# An antibody Fv against Photobacterium methionine sulfoxide reductase A

The binder covers a mostly helical surface of methionine sulfoxide reductase A from Photobacterium, where exposed hydrophobic side chains lie among glutamates and lysines. The target sequence may represent just one domain of the protein. All structures and binding effects described here are predicted by computation, and none is measured in the laboratory.

Target sequence: MSLKIKCEHMELTDLIKAVVSDYIEKMMVIDPEFKHLHVDIIKEDTGYAVDLNMDTEVFHKVSAKAHNVNLEECIKEAFFHFEKVVEKKAAHQ

Starting Fv: VH: QVQLQESGPGLVKPSETLSLTCAVSGYSISGGLLWGWIRQPPGKGLEWIGSISHNGKTQYNPSLKSRVTISVDTSKNQFSLKLSSVTAADTAVYYCAGIRFLTRTFPNWGQGTLVTVSS VL: QSVLTQPPSVSAAPGQKVTISCSGSSSNIGRYGVSWYQQLPGTAPKKLIYDNSRRASGIPDRFSGSKSGTSATLGITGLQTGDEADYYCGTVDSSLNNVFGGGTKLEIK

Folding the sequences together gives this model.
């Protein structure tokens, strides 16, 4: 299992690592055997963009994106989008 | 659409074990939700009892933890509650629910089943 | 006593606005998102609001939520007789245990 967090045009801070790790712990309750999670965070002129790309045993490949002027909200929205994608996949199985 | 339905005895004697099953339909229990139990004594508020993941990982309300067992049976698409050593204070409507794993909120509820603890 | 404190009841006339408060602590509302549930008489609760201010699917915009510090508020405008119900706030604590408020009965007079 691997986690990679990449920040562009900004520093990867301990606060960012803590926020992302909190969401990962919640995800691991549902899918503890994920192979990869890539979190790309980009500082933009008027906010942030967050891309999540995940490869898991239970949900397979899932991607989610968000944009927000607030960094913590942007991270949260990306994970909420991921949750919605996972729920949609489970409803079709 | 996720549908949940509680089943089990509506009358339980004091000191015995309350046992309920929740049948999940329209959604795989191995999907993206946690599964949980909430109760409501007549005329009173909601109390979260606990939750379980499809992998069997549980979390229980600390005030009830010593008496609660929640289990999941993925082959039957069901999960269950056992509450041991019941008293009249355990009389309540018992709800099963789906739980969003990130927000830990309850988007889907069963209709509830009244369990009365009486001699 | 409930970890989260709500007034036992509120009342208002049809067409008016009401707010319902939910008071917690830095270890729950101060850190984690707040949800709100409507329980119509004789029915299971229904999720209205999650993550402080986000409406659940199908919830009209006359329902709103907000949070300030360790307190959260549910707002309901354009009150209808069908809004008469019990309302519960919910969140998690620092151990991720779910906690609910004691509930608020909304009476439409």
């Amino acid at each position: 299992m691997s986690l990679k967090i990449k920040c562009e045009h900004m520093e990867l801070t301990d606060l960012i690592k803590a926020v992302v790790s909190d969401y990962i712990e919640k995800m691991m309750v549902i899918d503890p055997e994920f192979k990869h999670l890539h979190v790309d965070i980009i500082k933009e002129d008027t906010g942030y963009a967050v891309d999540l790309n995940m490869d898991t045993e239970v949900f397979h490949k899932v991607s989610a994106k968000a944009h927000n002027v607030n960094l913590e909200e942007c991270i949260k929205e990306a994970f909420f989008h991921f949750e919605k994608v996972v729920e949609k996949k489970a409803a079709h199985q | 659409q996720v549908q949940l339905q509680e089943s089990g005895p509506g009358l339980v004697k004091p000191s015995e074990t309350l046992s309920l099953t929740c049948a999940v339909s329209g959604y795989s229990i191995s999907g993206g939700l946690l599964w949980g139990w909430i109760r409501q004594p007549p005329g009173k508020g909601l109390e979260w009892i606990g939750s379980i993941s499809h992998n069997g990982k549980t979390q229980y309300n600390p005030s009830l933890k010593s008496r609660v067992t929640i289990s999941v049976d993925t082959s039957k698409n069901q999960f269950s509650l056992k509450l041991s050593s019941v008293t009249a204070a355990d009389t309540a409507v018992y709800y099963c629910a789906g739980i969003r794993f990130l927000t830990r909120t309850f988007p889907n509820w069963g209709q509830g089943t009244l369990v009365t603890v009486s001699s | 006593q409930s970890v989260l404190t709500q007034p036992p009841s509120v009342s208002a006339a049809p067409g008016q606005k009401v707010t319902i408060s939910c008071s917690g602590s830095s270890s729950n509302i101060g850190r984690y998102g707040v949800s709100w549930y409507q329980q119509l008489p004789g029915t299971a609760p229904k999720k209205l609001i999650y993550d402080n201010s986000r409406r659940a699917s199908g919830i009209p915009d006359r329902f709103s939520g907000s949070k300030s510090g360790t307190s959260a508020t549910l707002g309901i405008t354009g009150l209808q007789t069908g809004d008469e119900a019990d309302y519960y706030c919910g969140t998690v604590d620092s151990s991720l245990n779910n906690v609910f408020g004691g509930g608020t009965k909304l009476e439409i007079k």

Binder residues are marked HC (heavy chain) or LC (light chain), and unmarked residues belong to the target. Numbering runs sequentially along each chain and follows no antibody scheme. Each step makes one or more replacements in the baseline, the best design up to that point, and is compared with it.

At the outset, CDR-H3 lies between the target helix carrying K26 and I30 and the one carrying F80 and E83. CDR-H1 reaches I30 and A90, CDR-H2 meets V29, and CDR-L2 faces E73, K76 and E77.

Step 1. LC R54P replaces a CDR-L2 arginine that forms salt bridges with E73 and E77 and rests against F80. With the proline in place, the binder appears to underperform the baseline by a wide margin in the model. No reliable pose emerges, so there are no new contacts to read. Proline cannot pair with the glutamates and also restricts the backbone, and either effect could contribute. The baseline is unchanged.

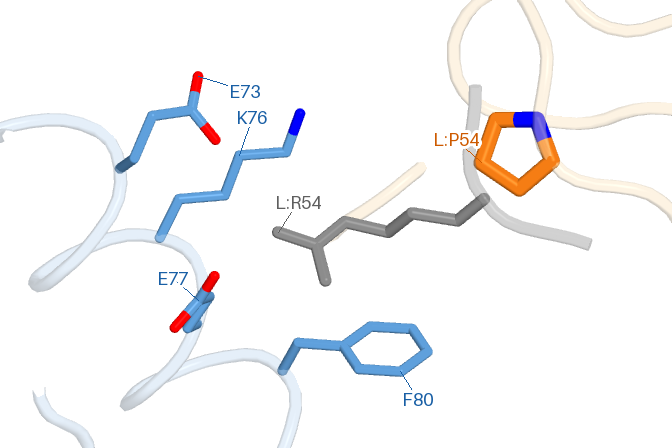
LC R54P with target E73, K76, E77 and F80; in the close-ups the old side chain is gray, the new one orange and the target's residues blue. Throughout, dashed lines are the polar contacts of just the one model drawn; the text goes by what most predictions agree on, which may be fewer bonds.

Step 2. HC Y27N and LC D51Y are made together. The CDR-H1 tyrosine lies against A90 and A91, while the CDR-L2 aspartate forms a salt bridge with K76, touches F80 and sits near the like-charged E73. In this variant, predicted recognition of the target is far poorer, and the model cannot place the binder with confidence. Losing the ring's packing, losing the salt bridge or crowding CDR-L2 could each be responsible, and this step cannot separate them. Neither replacement is kept.

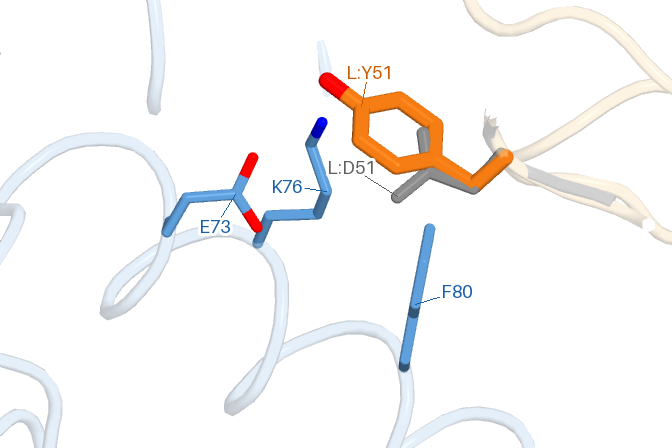
LC D51Y, with the variant laid onto the earlier design's pose, beside target E73, K76 and F80.

Step 3. HC R100G removes a CDR-H3 side chain that packs against E83 and forms salt bridges with both E83 and E87. Binding to the target rises, per the model. The glycine only grazes those glutamates, but HC T103 gains a backbone hydrogen bond to E83 and HC L102 reaches Y23. A likely reading is that the extra room or flexibility lets the loop settle around E83, which outweighs the lost charge pairs. This variant becomes the baseline.

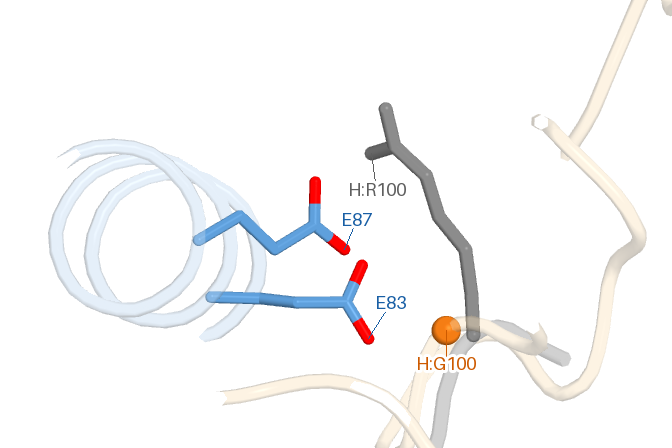
HC R100G with target E83 and E87.

Step 4. HC G100N puts a polar side chain on that glycine, which has only slight contact with E83 and E87. The computed binding call is a large loss. The asparagine packs against E83 and hydrogen-bonds to it, but the backbones of HC F101 and HC L102 lose their bonds to the same residue, and HC L102 leaves Y23. Arginine and asparagine both engage E83 and both trail glycine, which suggests that a side chain here interferes with the way the loop backbone holds the glutamate. The glycine stays.

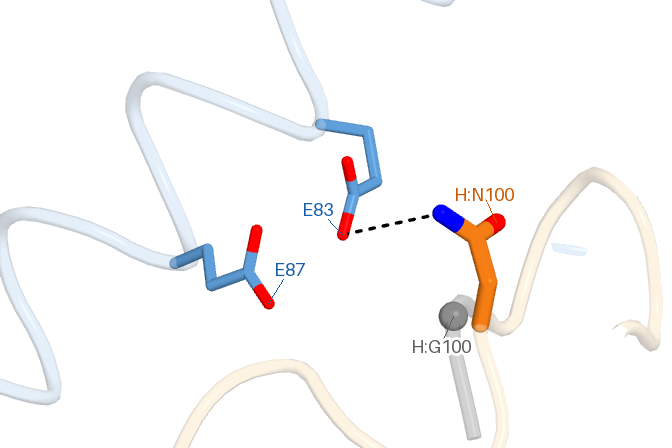
HC G100N with target E83 and E87.

Step 5. HC F101W enlarges a CDR-H3 ring that sits among M27, I30, F82, E83 and V86, with its backbone hydrogen-bonded to E83. As a variant of the baseline, this is predicted to be a weaker binder. Tryptophan keeps M27, I30 and the E83 contacts but no longer touches F82 or V86. The larger ring probably fits less deeply into the hydrophobic patch between the helices. Phenylalanine is retained.

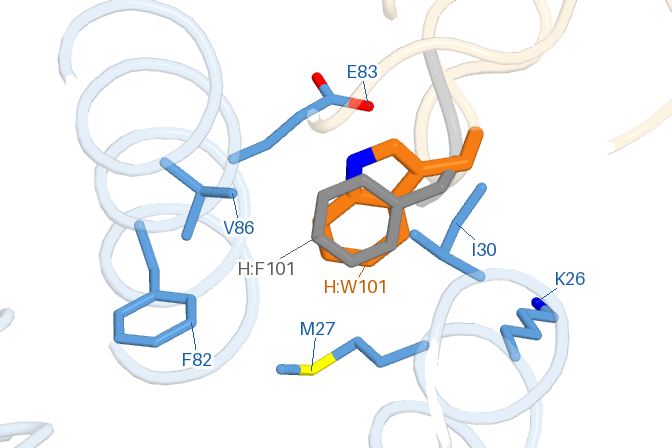
HC F101W with target K26, M27, I30, F82, E83 and V86.

Step 6. LC L96Y exchanges a CDR-L3 leucine that leans on K26. Modelled binding to the target probably persists unchanged. The tyrosine leans on K26 too, while HC L102 loses contact with Y23 and LC Y50 with F80. Either a leucine or an aromatic ring can lie along the hydrocarbon part of a lysine, which may explain the tolerance. The baseline keeps its leucine.

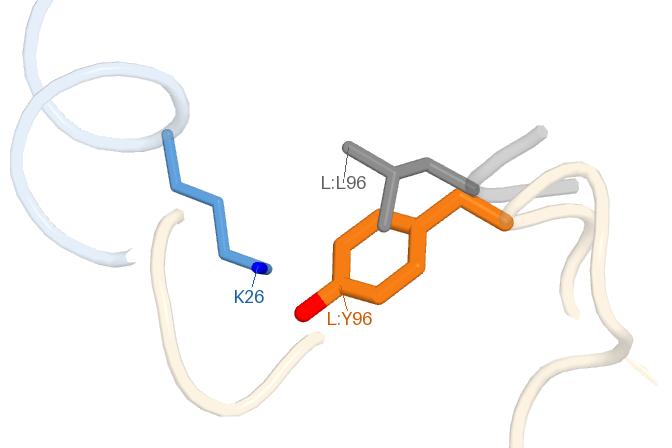
LC L96Y with target K26.

Step 7. HC T103R replaces a CDR-H3 threonine that touches F80 and hydrogen-bonds to E83 through both backbone and side chain. With the arginine in place, the binder is predicted to fall far short of the baseline. The pose shifts: the arginine forms a salt bridge with E83, hydrogen-bonds to the backbones of K26 and M27, and packs against M27. HC F101 loses F82, and HC L102 trades Y23 and K26 for M27. The long side chain seems to gain its contacts by displacing a loop that fits better around threonine. It is not carried forward.

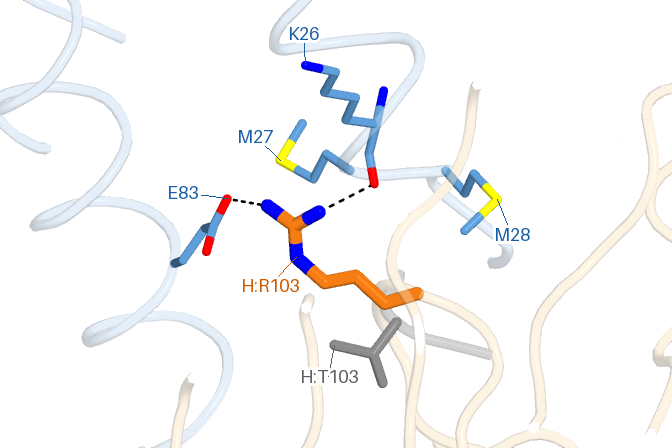
HC T103R, with the old binder laid onto the new pose, beside target K26, M27, M28 and E83.

Step 8. HC G32A and HC L34N both alter CDR-H1. The glycine is just within reach of F59, V86, E87 and A90, and the leucine lies against I30. In this variant, computed recognition of the target is much poorer. The alanine touches F59 and V86, the asparagine still meets I30, and HC L102 again exchanges Y23 and K26 for M27. A polar amide is a poor partner for isoleucine, making HC L34N a plausible cause, though neither replacement is tested alone. Both are dropped.

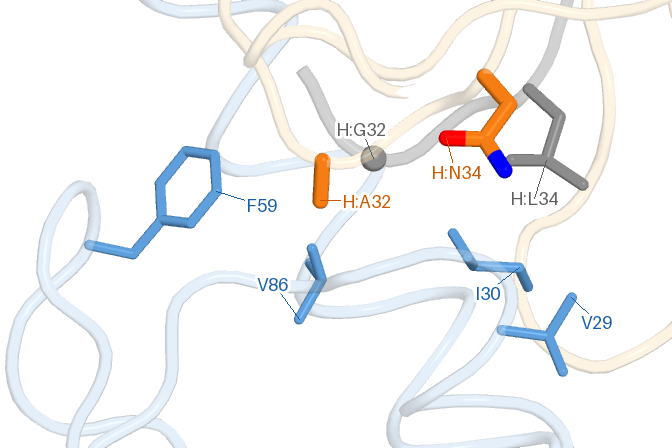
HC G32A and HC L34N with target V29, I30, F59 and V86.

Step 9. HC G32V is paired with LC V92L. The glycine again starts with only marginal contacts to F59, V86, E87 and A90, and the CDR-L3 valine has no consistent target contact. Binding goes up, according to the model. HC V32 packs against I30, V86, E87 and A90, whereas LC L92 only brushes K26. HC F101 reaches F34, and HC R104 takes over K26 from HC L102, adding a hydrogen bond to the lysine's backbone. Valine filling a largely hydrophobic gap is an attractive explanation, but the gain belongs to the pair. Both replacements enter the baseline.

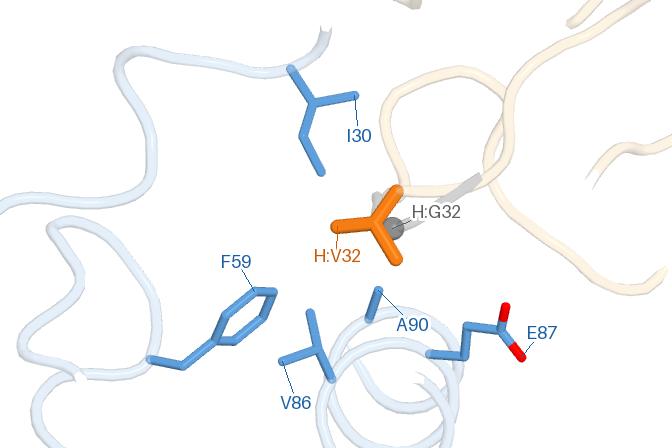
HC G32V with target I30, F59, V86, E87 and A90.

Step 10. HC Y27R swaps the ring lying on A90 and A91 for a long, positive side chain. The predicted binding call is no change. The arginine makes only glancing contact with E87, A90 and A91 and forms no salt bridge. The ring's packing therefore seems dispensable in this baseline. The tyrosine remains.

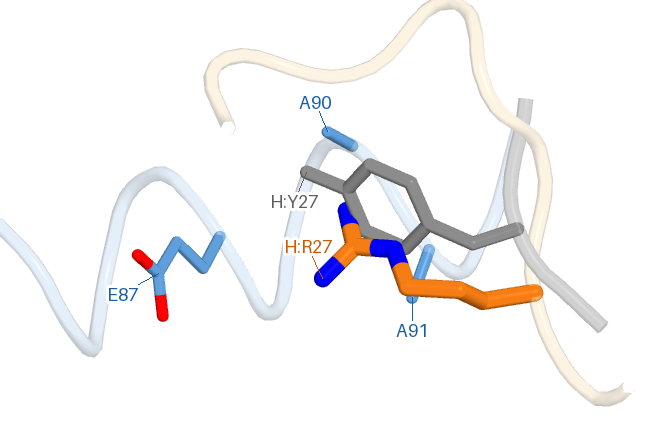
HC Y27R with target E87, A90 and A91.

Step 11. LC N52D and LC R54I change CDR-L2 together. The asparagine scarcely meets K76, while the arginine pairs with E73 and E77 and touches F80. As a variant of the baseline, this is expected to be a much weaker binder. The aspartate is no more engaged with K76 than the asparagine, and the isoleucine finds no lasting contact. The loop loses a positive charge and gains a negative one beside an acidic patch, and either could hurt. The baseline stands.

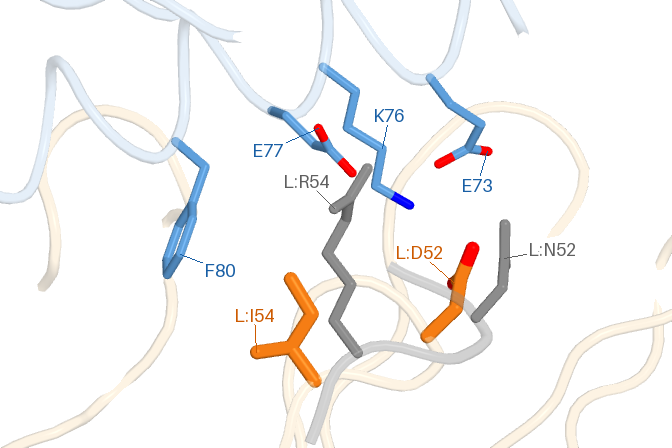
LC R54I and LC N52D with target E73, K76, E77 and F80.

Step 12. HC G31R adds a side chain to a CDR-H1 glycine that only skims A90. Predicted binding probably stays as it is. The arginine forms a salt bridge with E33 and touches V58, while HC V32 loses E87. A charge pair at the rim of an interface competes with water, so it may add little. The replacement is not adopted.

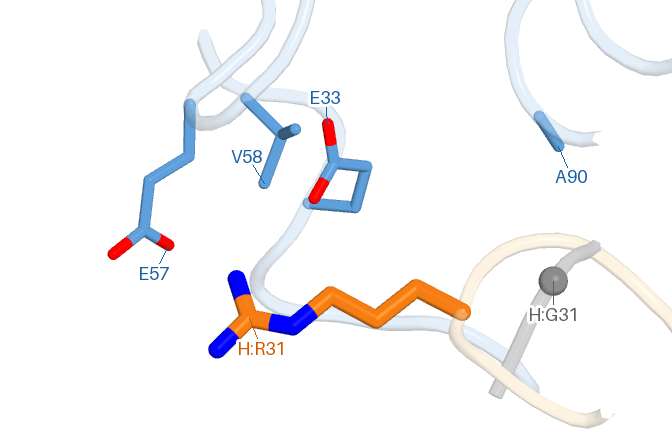
HC G31R with target E33, E57, V58 and A90.

Step 13. HC Y27F removes the hydroxyl from the ring that rests on A90 and A91. With phenylalanine in place, the modelled binder appears to match the baseline. The ring keeps both alanines and also meets E87. HC V32 trades E87 for E33 and F34, and HC T103 gains a hydrogen bond to E83. Together with the arginine result, this points to a permissive position where the hydroxyl matters little. Tyrosine is kept.

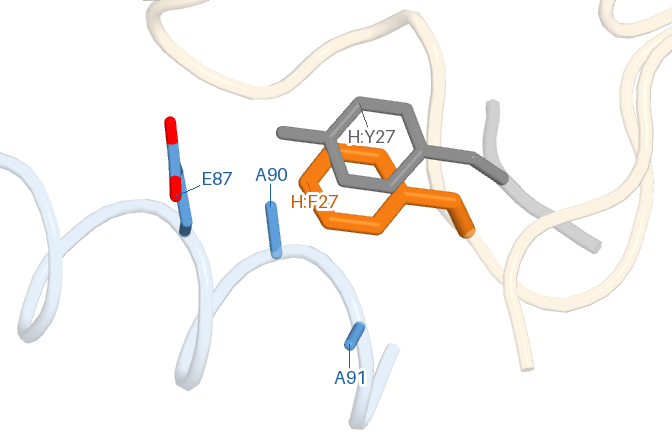
HC Y27F with target E87, A90 and A91.

Step 14. HC T103G strips the side chain from the threonine that touches F80 and donates a backbone hydrogen bond to E83. In this variant, predicted recognition is far poorer, and no dependable pose is found. Glycine removes the packing and may leave the loop too loose. Since arginine also fares badly, the position seems to call for a compact side chain. The threonine stays.

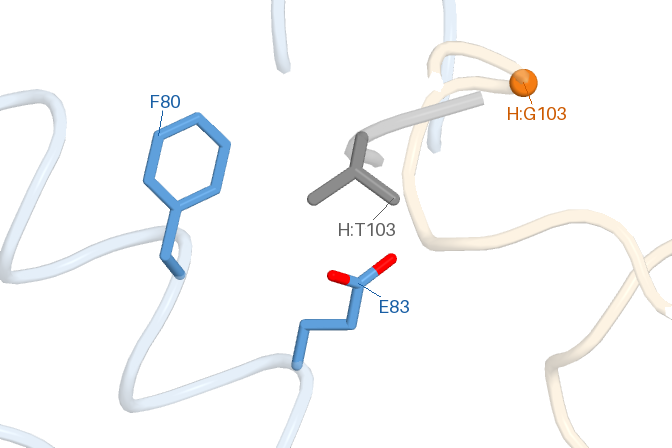
HC T103G, with the variant laid onto the earlier design's pose, beside target F80 and E83.

Step 15. LC R54Y puts an aromatic ring in place of the arginine that bridges E73 and E77 and touches F80. Binding drops sharply, per the model. The tyrosine hydrogen-bonds to E73 and packs against K76 and E77. HC L102 gains K26 and F80, and LC L96 loses E25. A neutral hydrogen bond apparently cannot stand in for the salt bridges, and the missing positive charge is common to the proline, isoleucine and tyrosine variants. Arginine is retained.

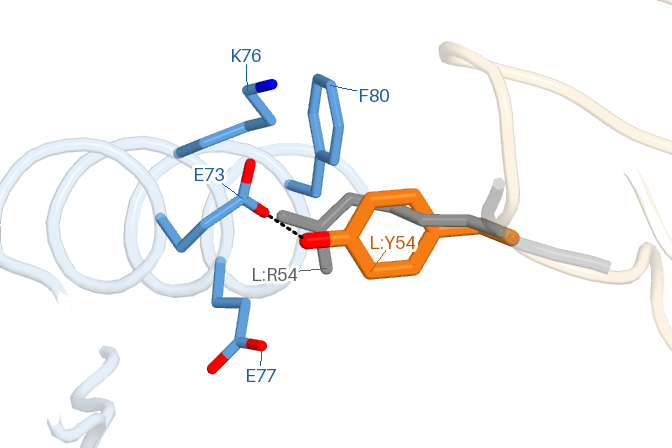
LC R54Y with target E73, K76, E77 and F80.

Step 16. HC L33F replaces a CDR-H1 leucine that lies against E87. The computed binding call is a gain. The phenylalanine lies against the same glutamate, so the contacts do not explain the result. The ring might cover more surface or steady the loop. The replacement is carried forward.

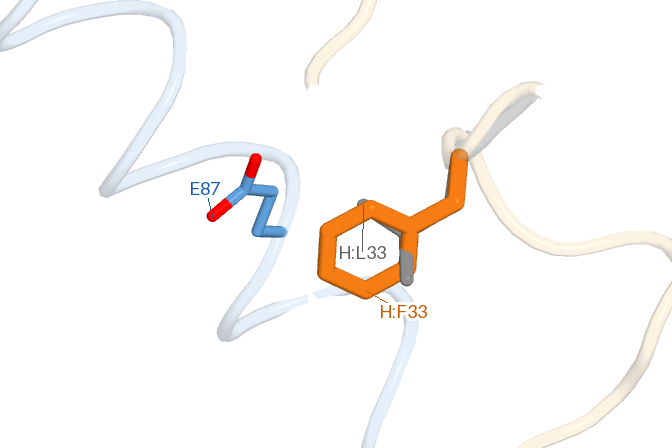
HC L33F with target E87.

The best design overall comes from step 16 and carries HC G32V, HC L33F, HC R100G and LC V92L. It is predicted to bind far better than the starting Fv, and its interface is modelled with confidence.

Final Fv: VH: QVQLQESGPGLVKPSETLSLTCAVSGYSISGVFLWGWIRQPPGKGLEWIGSISHNGKTQYNPSLKSRVTISVDTSKNQFSLKLSSVTAADTAVYYCAGIGFLTRTFPNWGQGTLVTVSS VL: QSVLTQPPSVSAAPGQKVTISCSGSSSNIGRYGVSWYQQLPGTAPKKLIYDNSRRASGIPDRFSGSKSGTSATLGITGLQTGDEADYYCGTLDSSLNNVFGGGTKLEIK

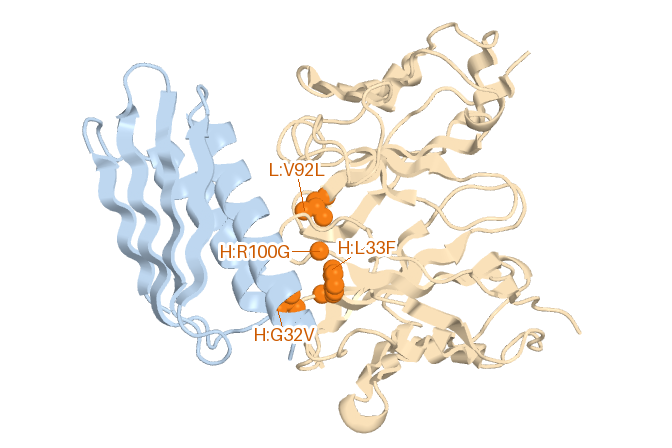
The whole final complex, with the target in pale blue, the binder in pale orange and the side chains that differ from the start as orange spheres.

## What the target wants from a binder

The predictions favor a CDR-H3 that holds E83 through the backbone of HC F101, HC L102 and HC T103. That arrangement does best with glycine at HC 100, phenylalanine rather than tryptophan against M27 and I30 at HC 101, and a compact threonine against F80 at HC 103. HC L102, which is never varied, covers Y23, M27 and F79.

In CDR-L2, the predictions favor arginine at LC 54, facing E73 and E77. LC D51 pairs with K76, though its contribution is not isolated. In CDR-H1 they favor phenylalanine over leucine at HC 33, beside E87. Hydrophobic side chains at HC 32 and HC 34, around I30 and V86, also look preferable, but that evidence comes from paired replacements, as does the case for LC L92. HC 27, HC 31 and LC 96 accept the single replacements tried without a predicted gain.

The predictions argue against removing the positive charge at LC 54, enlarging HC 101, and either lengthening or deleting the side chain at HC 103. Extra polar contacts to E83 are also worth avoiding when they disturb the loop's fit, since such variants are predicted to bind more weakly despite their added salt bridges or hydrogen bonds.